# Varying a nanobody against a helix-turn-helix protein

The target is a helix-turn-helix domain-containing protein from Desulfovibrionaceae.

Target sequence: NMRAGTVKQCLFGSALVNIRESLQISQYQLAKRTGIAEEYLNKLENSKREPKARMIIRLGRGLGVSPGDLLNEMDRLMRLEEDE

Starting nanobody, numbered sequentially along the chain: EVQLVESGGGVVQPGGSLRLSCAASGFKVRHSVLYWYRQAAGIERELIARITRFGRTKYVDSVKGRFTISRDNSENTMYLQMNSLRAEDTGLYYCAADGWAPGGSGSAYYWGQGTLVTVSS

Predicted structure:
């Protein structure tokens, strides 16, 4: 009974883009800082993958923000999608 | 540099229609929640319509059924179709997009310059 076309509702990618671009950090720079393949970052940002907790921590450290900032932004976006 | 540029405002008679456009640069709208606000003289800026990343829309009651917000992610553009315009719709119309800052909320962060809509009787 899941909604078609919105199944994952994975907004982590959008949260990651929002924070990374606000800090003016490119995918390439983030990949170099974190050791995460640029290909994988691109998949995360395009909602092709949902990260595990350790990945969220690595991304926060590479961005210079709290991992909680990523989760709080994701939560904000999720709430907006759920609000009708 | 992030930039939002509105267009399509003008003078229209009551009952008429206008279509506003908001062209974005410096970011991809597909990752953003997008908003239209309006401001009449002497009144605080009012959120009138919002469209989420997945296309869910919300409107204030005064425009519901008359205004339609939409997005075209491939053109990096948002629109506001305004039908059945009334004198009270007169004002500056702003597009806005979410942004994030280290200590800030996720409220509308990037703003356009506004486009004037005048509905004259």
């Amino acid at each position: 009974n899941m909604r078609a076309g919105t199944v994952k509702q994975c907004l982590f990618g959008s949260a990651l883009v929002n924070i990374r671009e606000s800090l003016q950090i490119s995918q390439y720079q983030l990949a170099k800082r974190t050791g995460i393949a640029e290909e994988y970052l691109n998949k995360l940002e395009n909602s092709k993958r949902e990260p595990k907790a350790r990945m969220i921590i690595r991304l926060g450290r590479g961005l210079g923000v709290s991992p909680g900032d990523l989760l709080n932004e994701m939560d904000r976006l999720m709430r907006l999608e759920e609000d009708e | 540099e992030v930039q939002l540029v509105e267009s399509g405002g003008g003078v229209v008679q009551p009952g008429g229609s206008l279509r506003l456009s908001c062209a974005a640069s410096g970011f991809k709208v597909r990752h953003s929640v997008l908003y239209w606000y309006r401001q009449a003289a002497g009144i605080e800026r009012e959120l009138i319509a919002r469209i989420t990343r997945f296309g869910r829309t919300k409107y204030v009651d005064s425009v519901k059924g008359r205004f339609t917000i939409s997005r075209d992610n491939s053109e990096n553009t948002m629109y506001l179709q305004m039908n059945s315009l009334r004198a009270e719709d007169t004002g500056l119309y702003y597009c806005a997009a979410d942004g994030w800052a280290p200590g800030g909320s996720g409220s509308a962060y990037y703003w356009g310059q506004g486009t004037l809509v005048t509905v004259s009787s």

All structures and binding changes here are computed predictions, not laboratory measurements.

## 1. Position 27

The variant with F to Y at position 27, in CDR1, is predicted to bind on par with the starting design, our baseline. Either ring only grazes target E21, so the added hydroxyl appears to offer little. F27 stays.

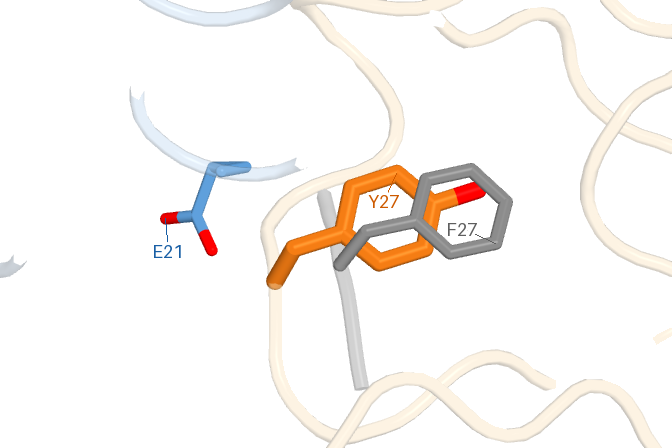
Position 27 with the old F in gray, the new Y in orange and target E21 in blue. The close-ups each come from a single predicted structure, whose polar contacts are dashed; the text counts only contacts that most of the models share.

## 2. Position 30

Relative to the baseline, R to D at position 30 seems to favor complex formation in the model. This CDR1 residue gives up its hydrogen bond to target N46 and finds no lasting partner. Elsewhere, binder D98 gains a hydrogen bond to target N18, while binder H31 stops resting against target V17. The benefit may be indirect, since the local contacts do not explain it. D30 joins the baseline.

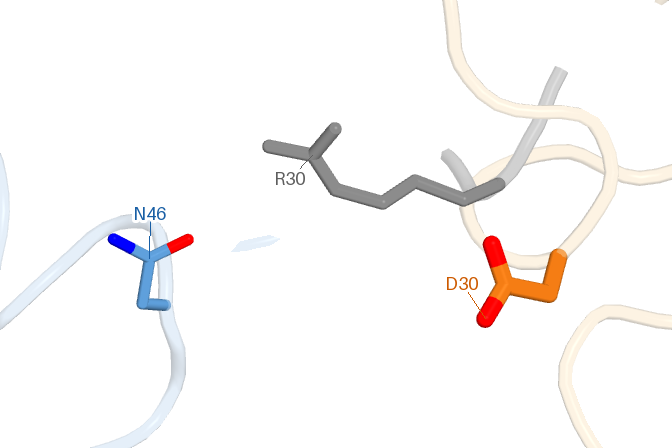
R to D at position 30, beside target N46.

## 3. Position 54

I'd call F to R at position 54 a heavy loser for predicted binding. In CDR2, F54 lies against target M2, L11 and E81, and its backbone hydrogen-bonds to that glutamate. With arginine, the nanobody cannot be placed reliably, perhaps because a charged group suits this partly nonpolar patch poorly. F54 stays.

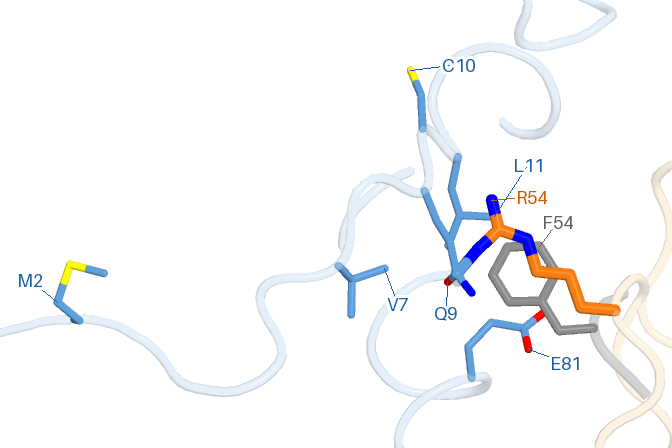
F to R at position 54, with target residues including M2, L11 and E81.

## 4. Positions 100 and 107

The variant with W to Q at position 100 and S to Q at position 107 is expected to bind far more weakly than the baseline. Both sit in CDR3, where W100 nestles among target N18, I19, S22, L23, V65, D69 and E73, while binder S107 only brushes target R76. No dependable complex emerges. Losing the large ring is a plausible cause, but the pair cannot separate the two effects. Neither mutation is kept.

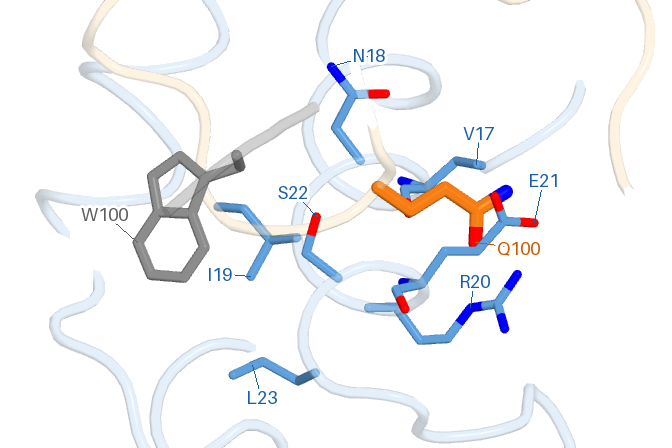
W to Q at position 100, overlaid on the earlier pose beside target residues V17 through L23.

## 5. Position 31

Relative to the baseline, H to L at position 31 is predicted to disfavor complex formation. The CDR1 histidine makes only glancing contact with target N46, and leucine holds no steady contact. So small a difference leaves the decline unexplained. H31 stays.

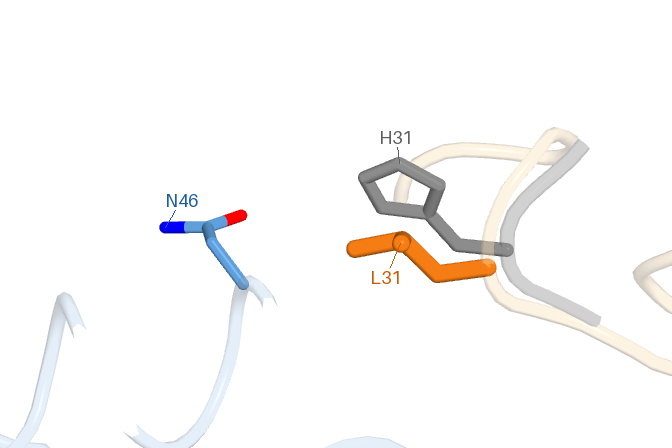
H to L at position 31, near target N46.

## 6. Position 52

I'd call T to R at position 52 a big loser for modelled binding. The small CDR2 threonine fits against target L80 and E81 and hydrogen-bonds to the latter. Arginine leaves the binding arrangement uncertain, suggesting that it is too long for this spot despite the nearby negative charge. T52 stays.

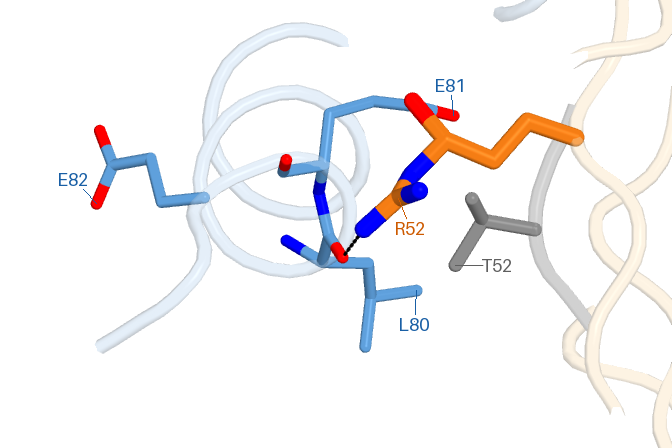
T to R at position 52, with target L80, E81 and E82.

## 7. Positions 100 and 107

The variant with W to F at position 100 and S to F at position 107 is predicted to bind much more weakly than the baseline. W100's broad contact and S107's light touch give way to a complex that cannot be modelled with confidence. Phenylalanine may be too small at 100, too bulky at 107, or both. The baseline stands.

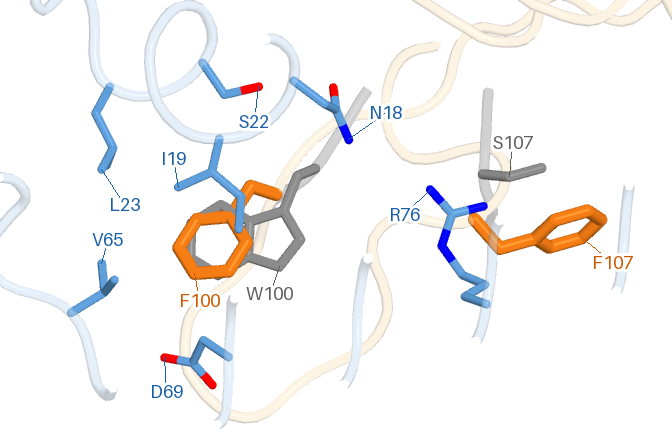
W to F at position 100 and S to F at position 107, with target residues including I19, L23 and R76.

## 8. Position 53

Relative to the baseline, R to V at position 53 seems to favor the computed complex. In CDR2, arginine hydrogen-bonds to target S14 and N18 and leans on target S14 and L77. Valine drops those bonds, keeps the packing and a backbone hydrogen bond to target E81, and adds contact with target L11. A compact nonpolar side chain may suit the two leucines better.

Binder H31 also settles against target S14 and V17, while binder D98 and W100 lose touch with target N18. V53 is carried forward.

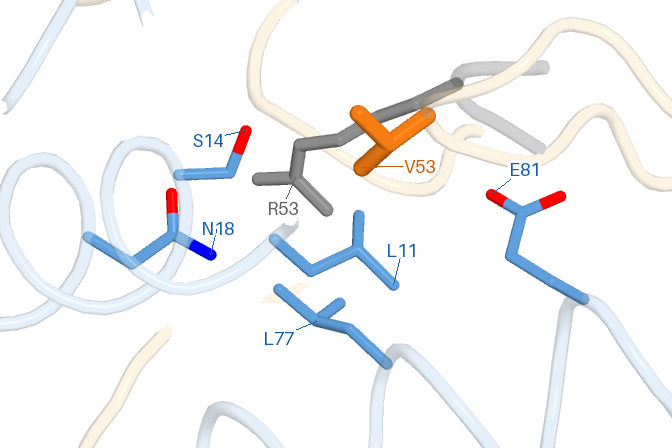
R to V at position 53, among target L11, S14, N18, L77 and E81.

## 9. Positions 29 and 110

I'd call V to F at position 29, together with Y to K at position 110, a big winner for predicted binding. Position 29, in CDR1, has no stable target contact before or after, and position 110, in CDR3, loses a faint one with target S22.

The new contacts come from binder K28, which now lies against target V17 and E21 and makes a backbone hydrogen bond to the latter. Meanwhile, binder R50 loses a salt bridge to target D83, and binder V53 leaves target S14. CDR1 may be better seated, though neither mutation can take the credit alone. Both enter the baseline.

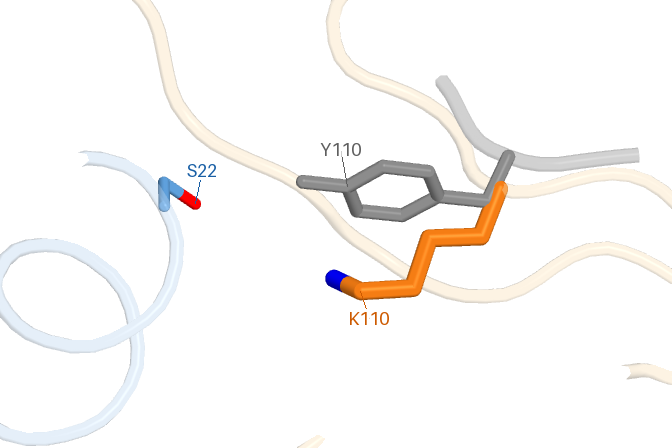
Y to K at position 110, near target S22.

## 10. Position 100

The variant with W to N at position 100 is expected to bind far more weakly than the baseline. Asparagine keeps the backbone hydrogen bond to target S22 and adds a hydrogen bond to target E73, but the packing against target I19, L23, V65, D69 and E73 disappears. A polar bond apparently cannot replace that coverage. W100 stays.

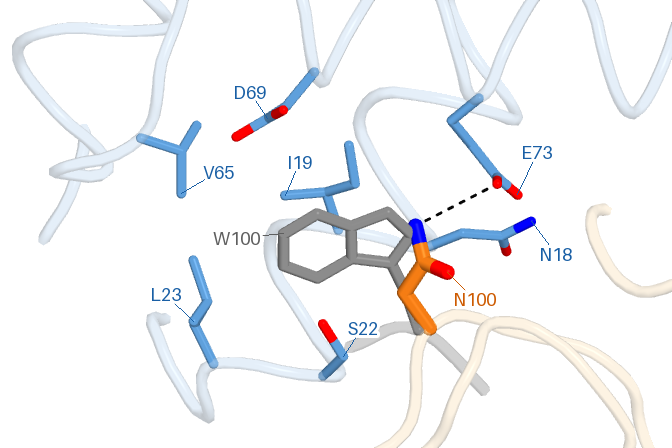
W to N at position 100, with target residues including I19, S22, L23 and E73.

## 11. Positions 27 and 50

Relative to the baseline, F to N at position 27 with R to V at position 50 is predicted to disfavor complex formation. The first removes a marginal contact with target E21, and the second, in CDR2, removes packing against target L80. Binder K28 also loses its backbone bond to target E21. New contacts from binder R56 and K58 apparently fail to compensate. Either mutation could be responsible, and neither is kept.

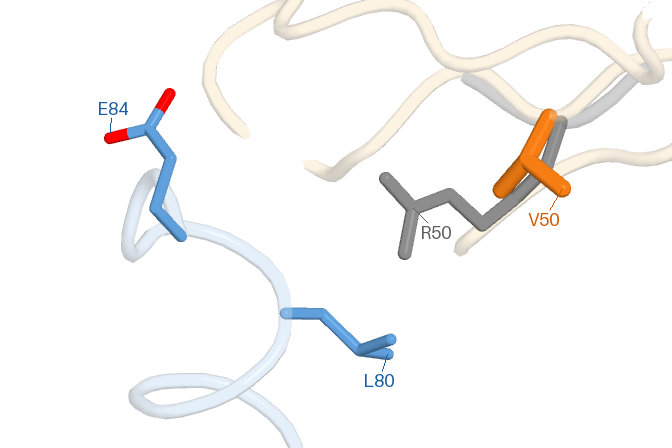
R to V at position 50, with target L80 and E84.

## 12. Position 100

I'd call W to R at position 100 a major loser for computed binding. The nanobody shifts, and arginine trades tryptophan's contacts for packing and a hydrogen bond with target N18, plus a salt bridge to target E21. These seem a poor exchange for covering the hydrophobic target residues I19, L23 and V65. The baseline stands.

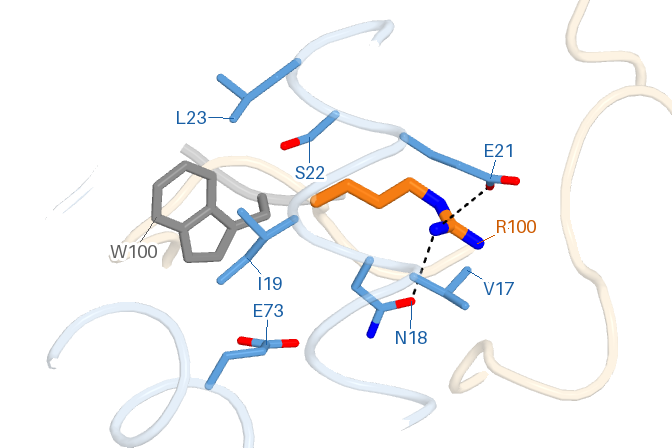
W to R at position 100, with target residues including N18, I19, E21 and L23.

## 13. Positions 31 and 100

The variant with H to L at position 31 and W to Y at position 100 is predicted to bind far more weakly than the baseline. Leucine still touches target S14 and V17 but lacks histidine's contact with target Q9 and hydrogen bond to target N46. Tyrosine rests on target N18 and I19 and hydrogen-bonds to target D69, yet no longer covers target L23, V65 or E73. Both sets of losses may matter, and the pair is dropped.

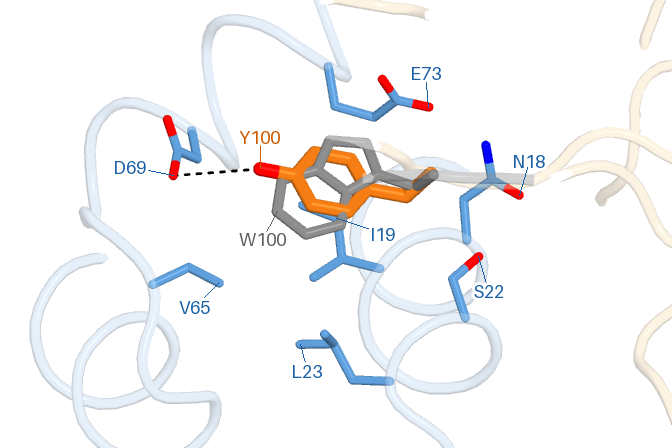
W to Y at position 100, with target residues including N18, I19 and D69.

## 14. Positions 35 and 56

Relative to the baseline, Y to W at position 35 with R to I at position 56 seems to strongly disfavor the modelled complex. Beforehand, Y35 in CDR1 skims target R76, and R56 in CDR2 hydrogen-bonds to the backbone of target E81. The variant has no trustworthy placement. Isoleucine's side chain cannot make that bond and tryptophan may crowd its neighbors, but the cause is unresolved. Neither is kept.

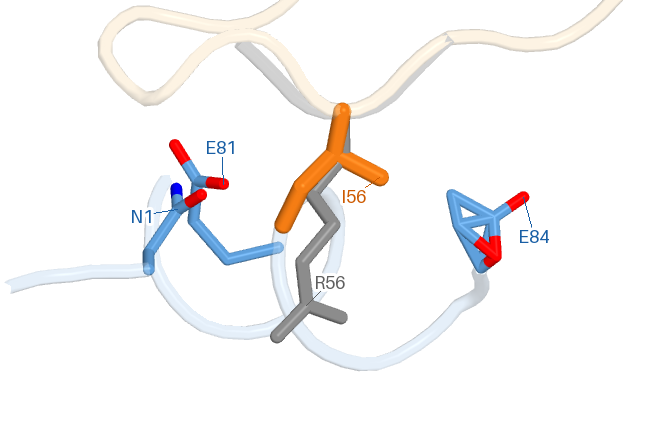
R to I at position 56, overlaid on the earlier pose with target N1, E81 and E84.

## 15. Position 32

I'd call S to R at position 32 neutral for predicted binding. The CDR1 serine has no lasting target partner, whereas arginine touches and hydrogen-bonds to target N18 and forms a salt bridge with target E21. The cost of ordering a flexible, well-hydrated side chain may cancel these gains. S32 stays.

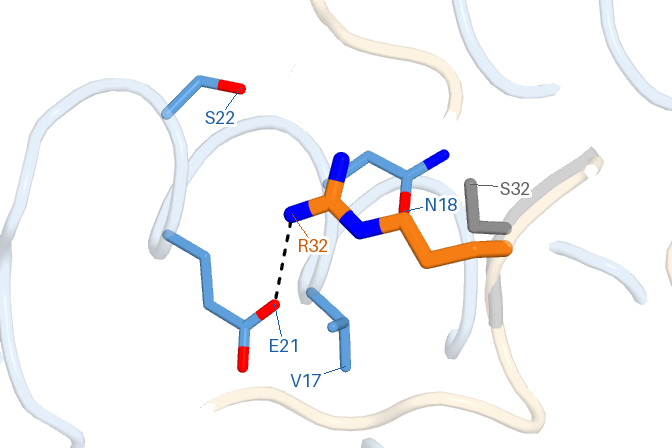
S to R at position 32, beside target V17, N18, E21 and S22.

## 16. Position 100

The variant with W to S at position 100 is expected to bind much more weakly than the baseline. Serine only grazes target N18, I19, S22 and E73, losing both tryptophan's packing and the backbone bond to target S22. It is probably too small and polar to cover this surface. W100 stays.

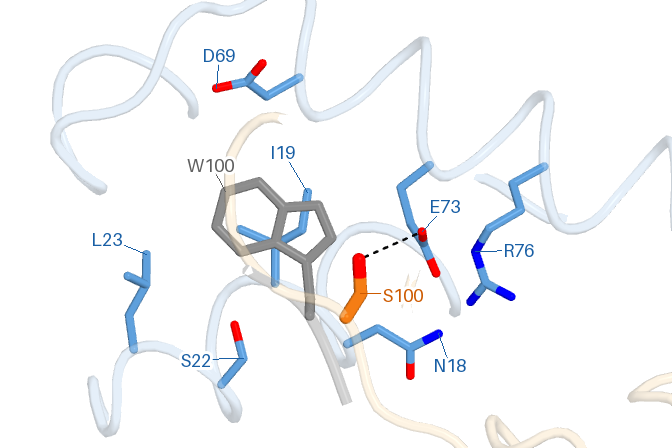
W to S at position 100, with target residues including N18, I19, S22 and E73.

## What the predictions favor

The best design carries R to D at position 30, R to V at position 53, V to F at position 29 and Y to K at position 110. Its interface is modelled with confidence, and it is predicted to bind far better than the start.

Final sequence: EVQLVESGGGVVQPGGSLRLSCAASGFKFDHSVLYWYRQAAGIERELIARITVFGRTKYVDSVKGRFTISRDNSENTMYLQMNSLRAEDTGLYYCAADGWAPGGSGSAYKWGQGTLVTVSS

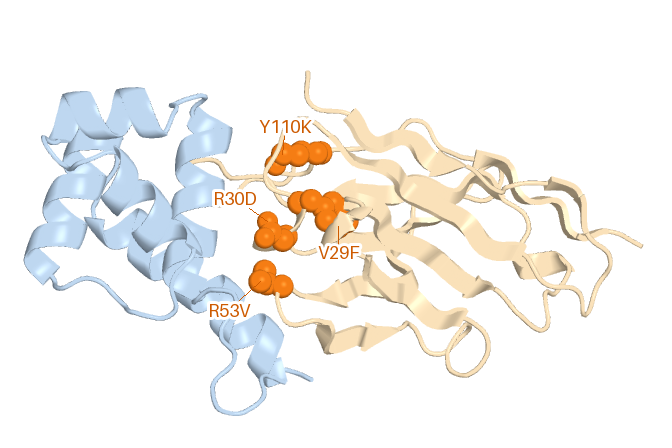
The final complex, with the target pale blue, the binder pale orange and side chains that differ from the start as orange spheres.

The predictions favor tryptophan at binder position 100, spanning target I19, L23, V65, D69 and E73. Asparagine, arginine and serine each fare far worse. So do variants with glutamine, phenylalanine or tyrosine, although each of those carries a second mutation.

In CDR2, they favor small, hydrogen-bonding T52, compact nonpolar V53 and aromatic F54, which together grip target L11, L80 and E81. In CDR1, polar H31 bonds to target S14 and N46, and binder K28 rests along target V17 and E21. Salt bridges from binder K58 to target D83 and binder D98 to target R76 add to the interface, though no variant tests them directly. Away from direct contact, the binder does best with D30 and the pair F29 and K110.

The predictions argue against replacing binder W100, putting arginine at 52 or 54, or using leucine at 31. On this target, they favor preserving close nonpolar packing over trading it for extra polar bonds.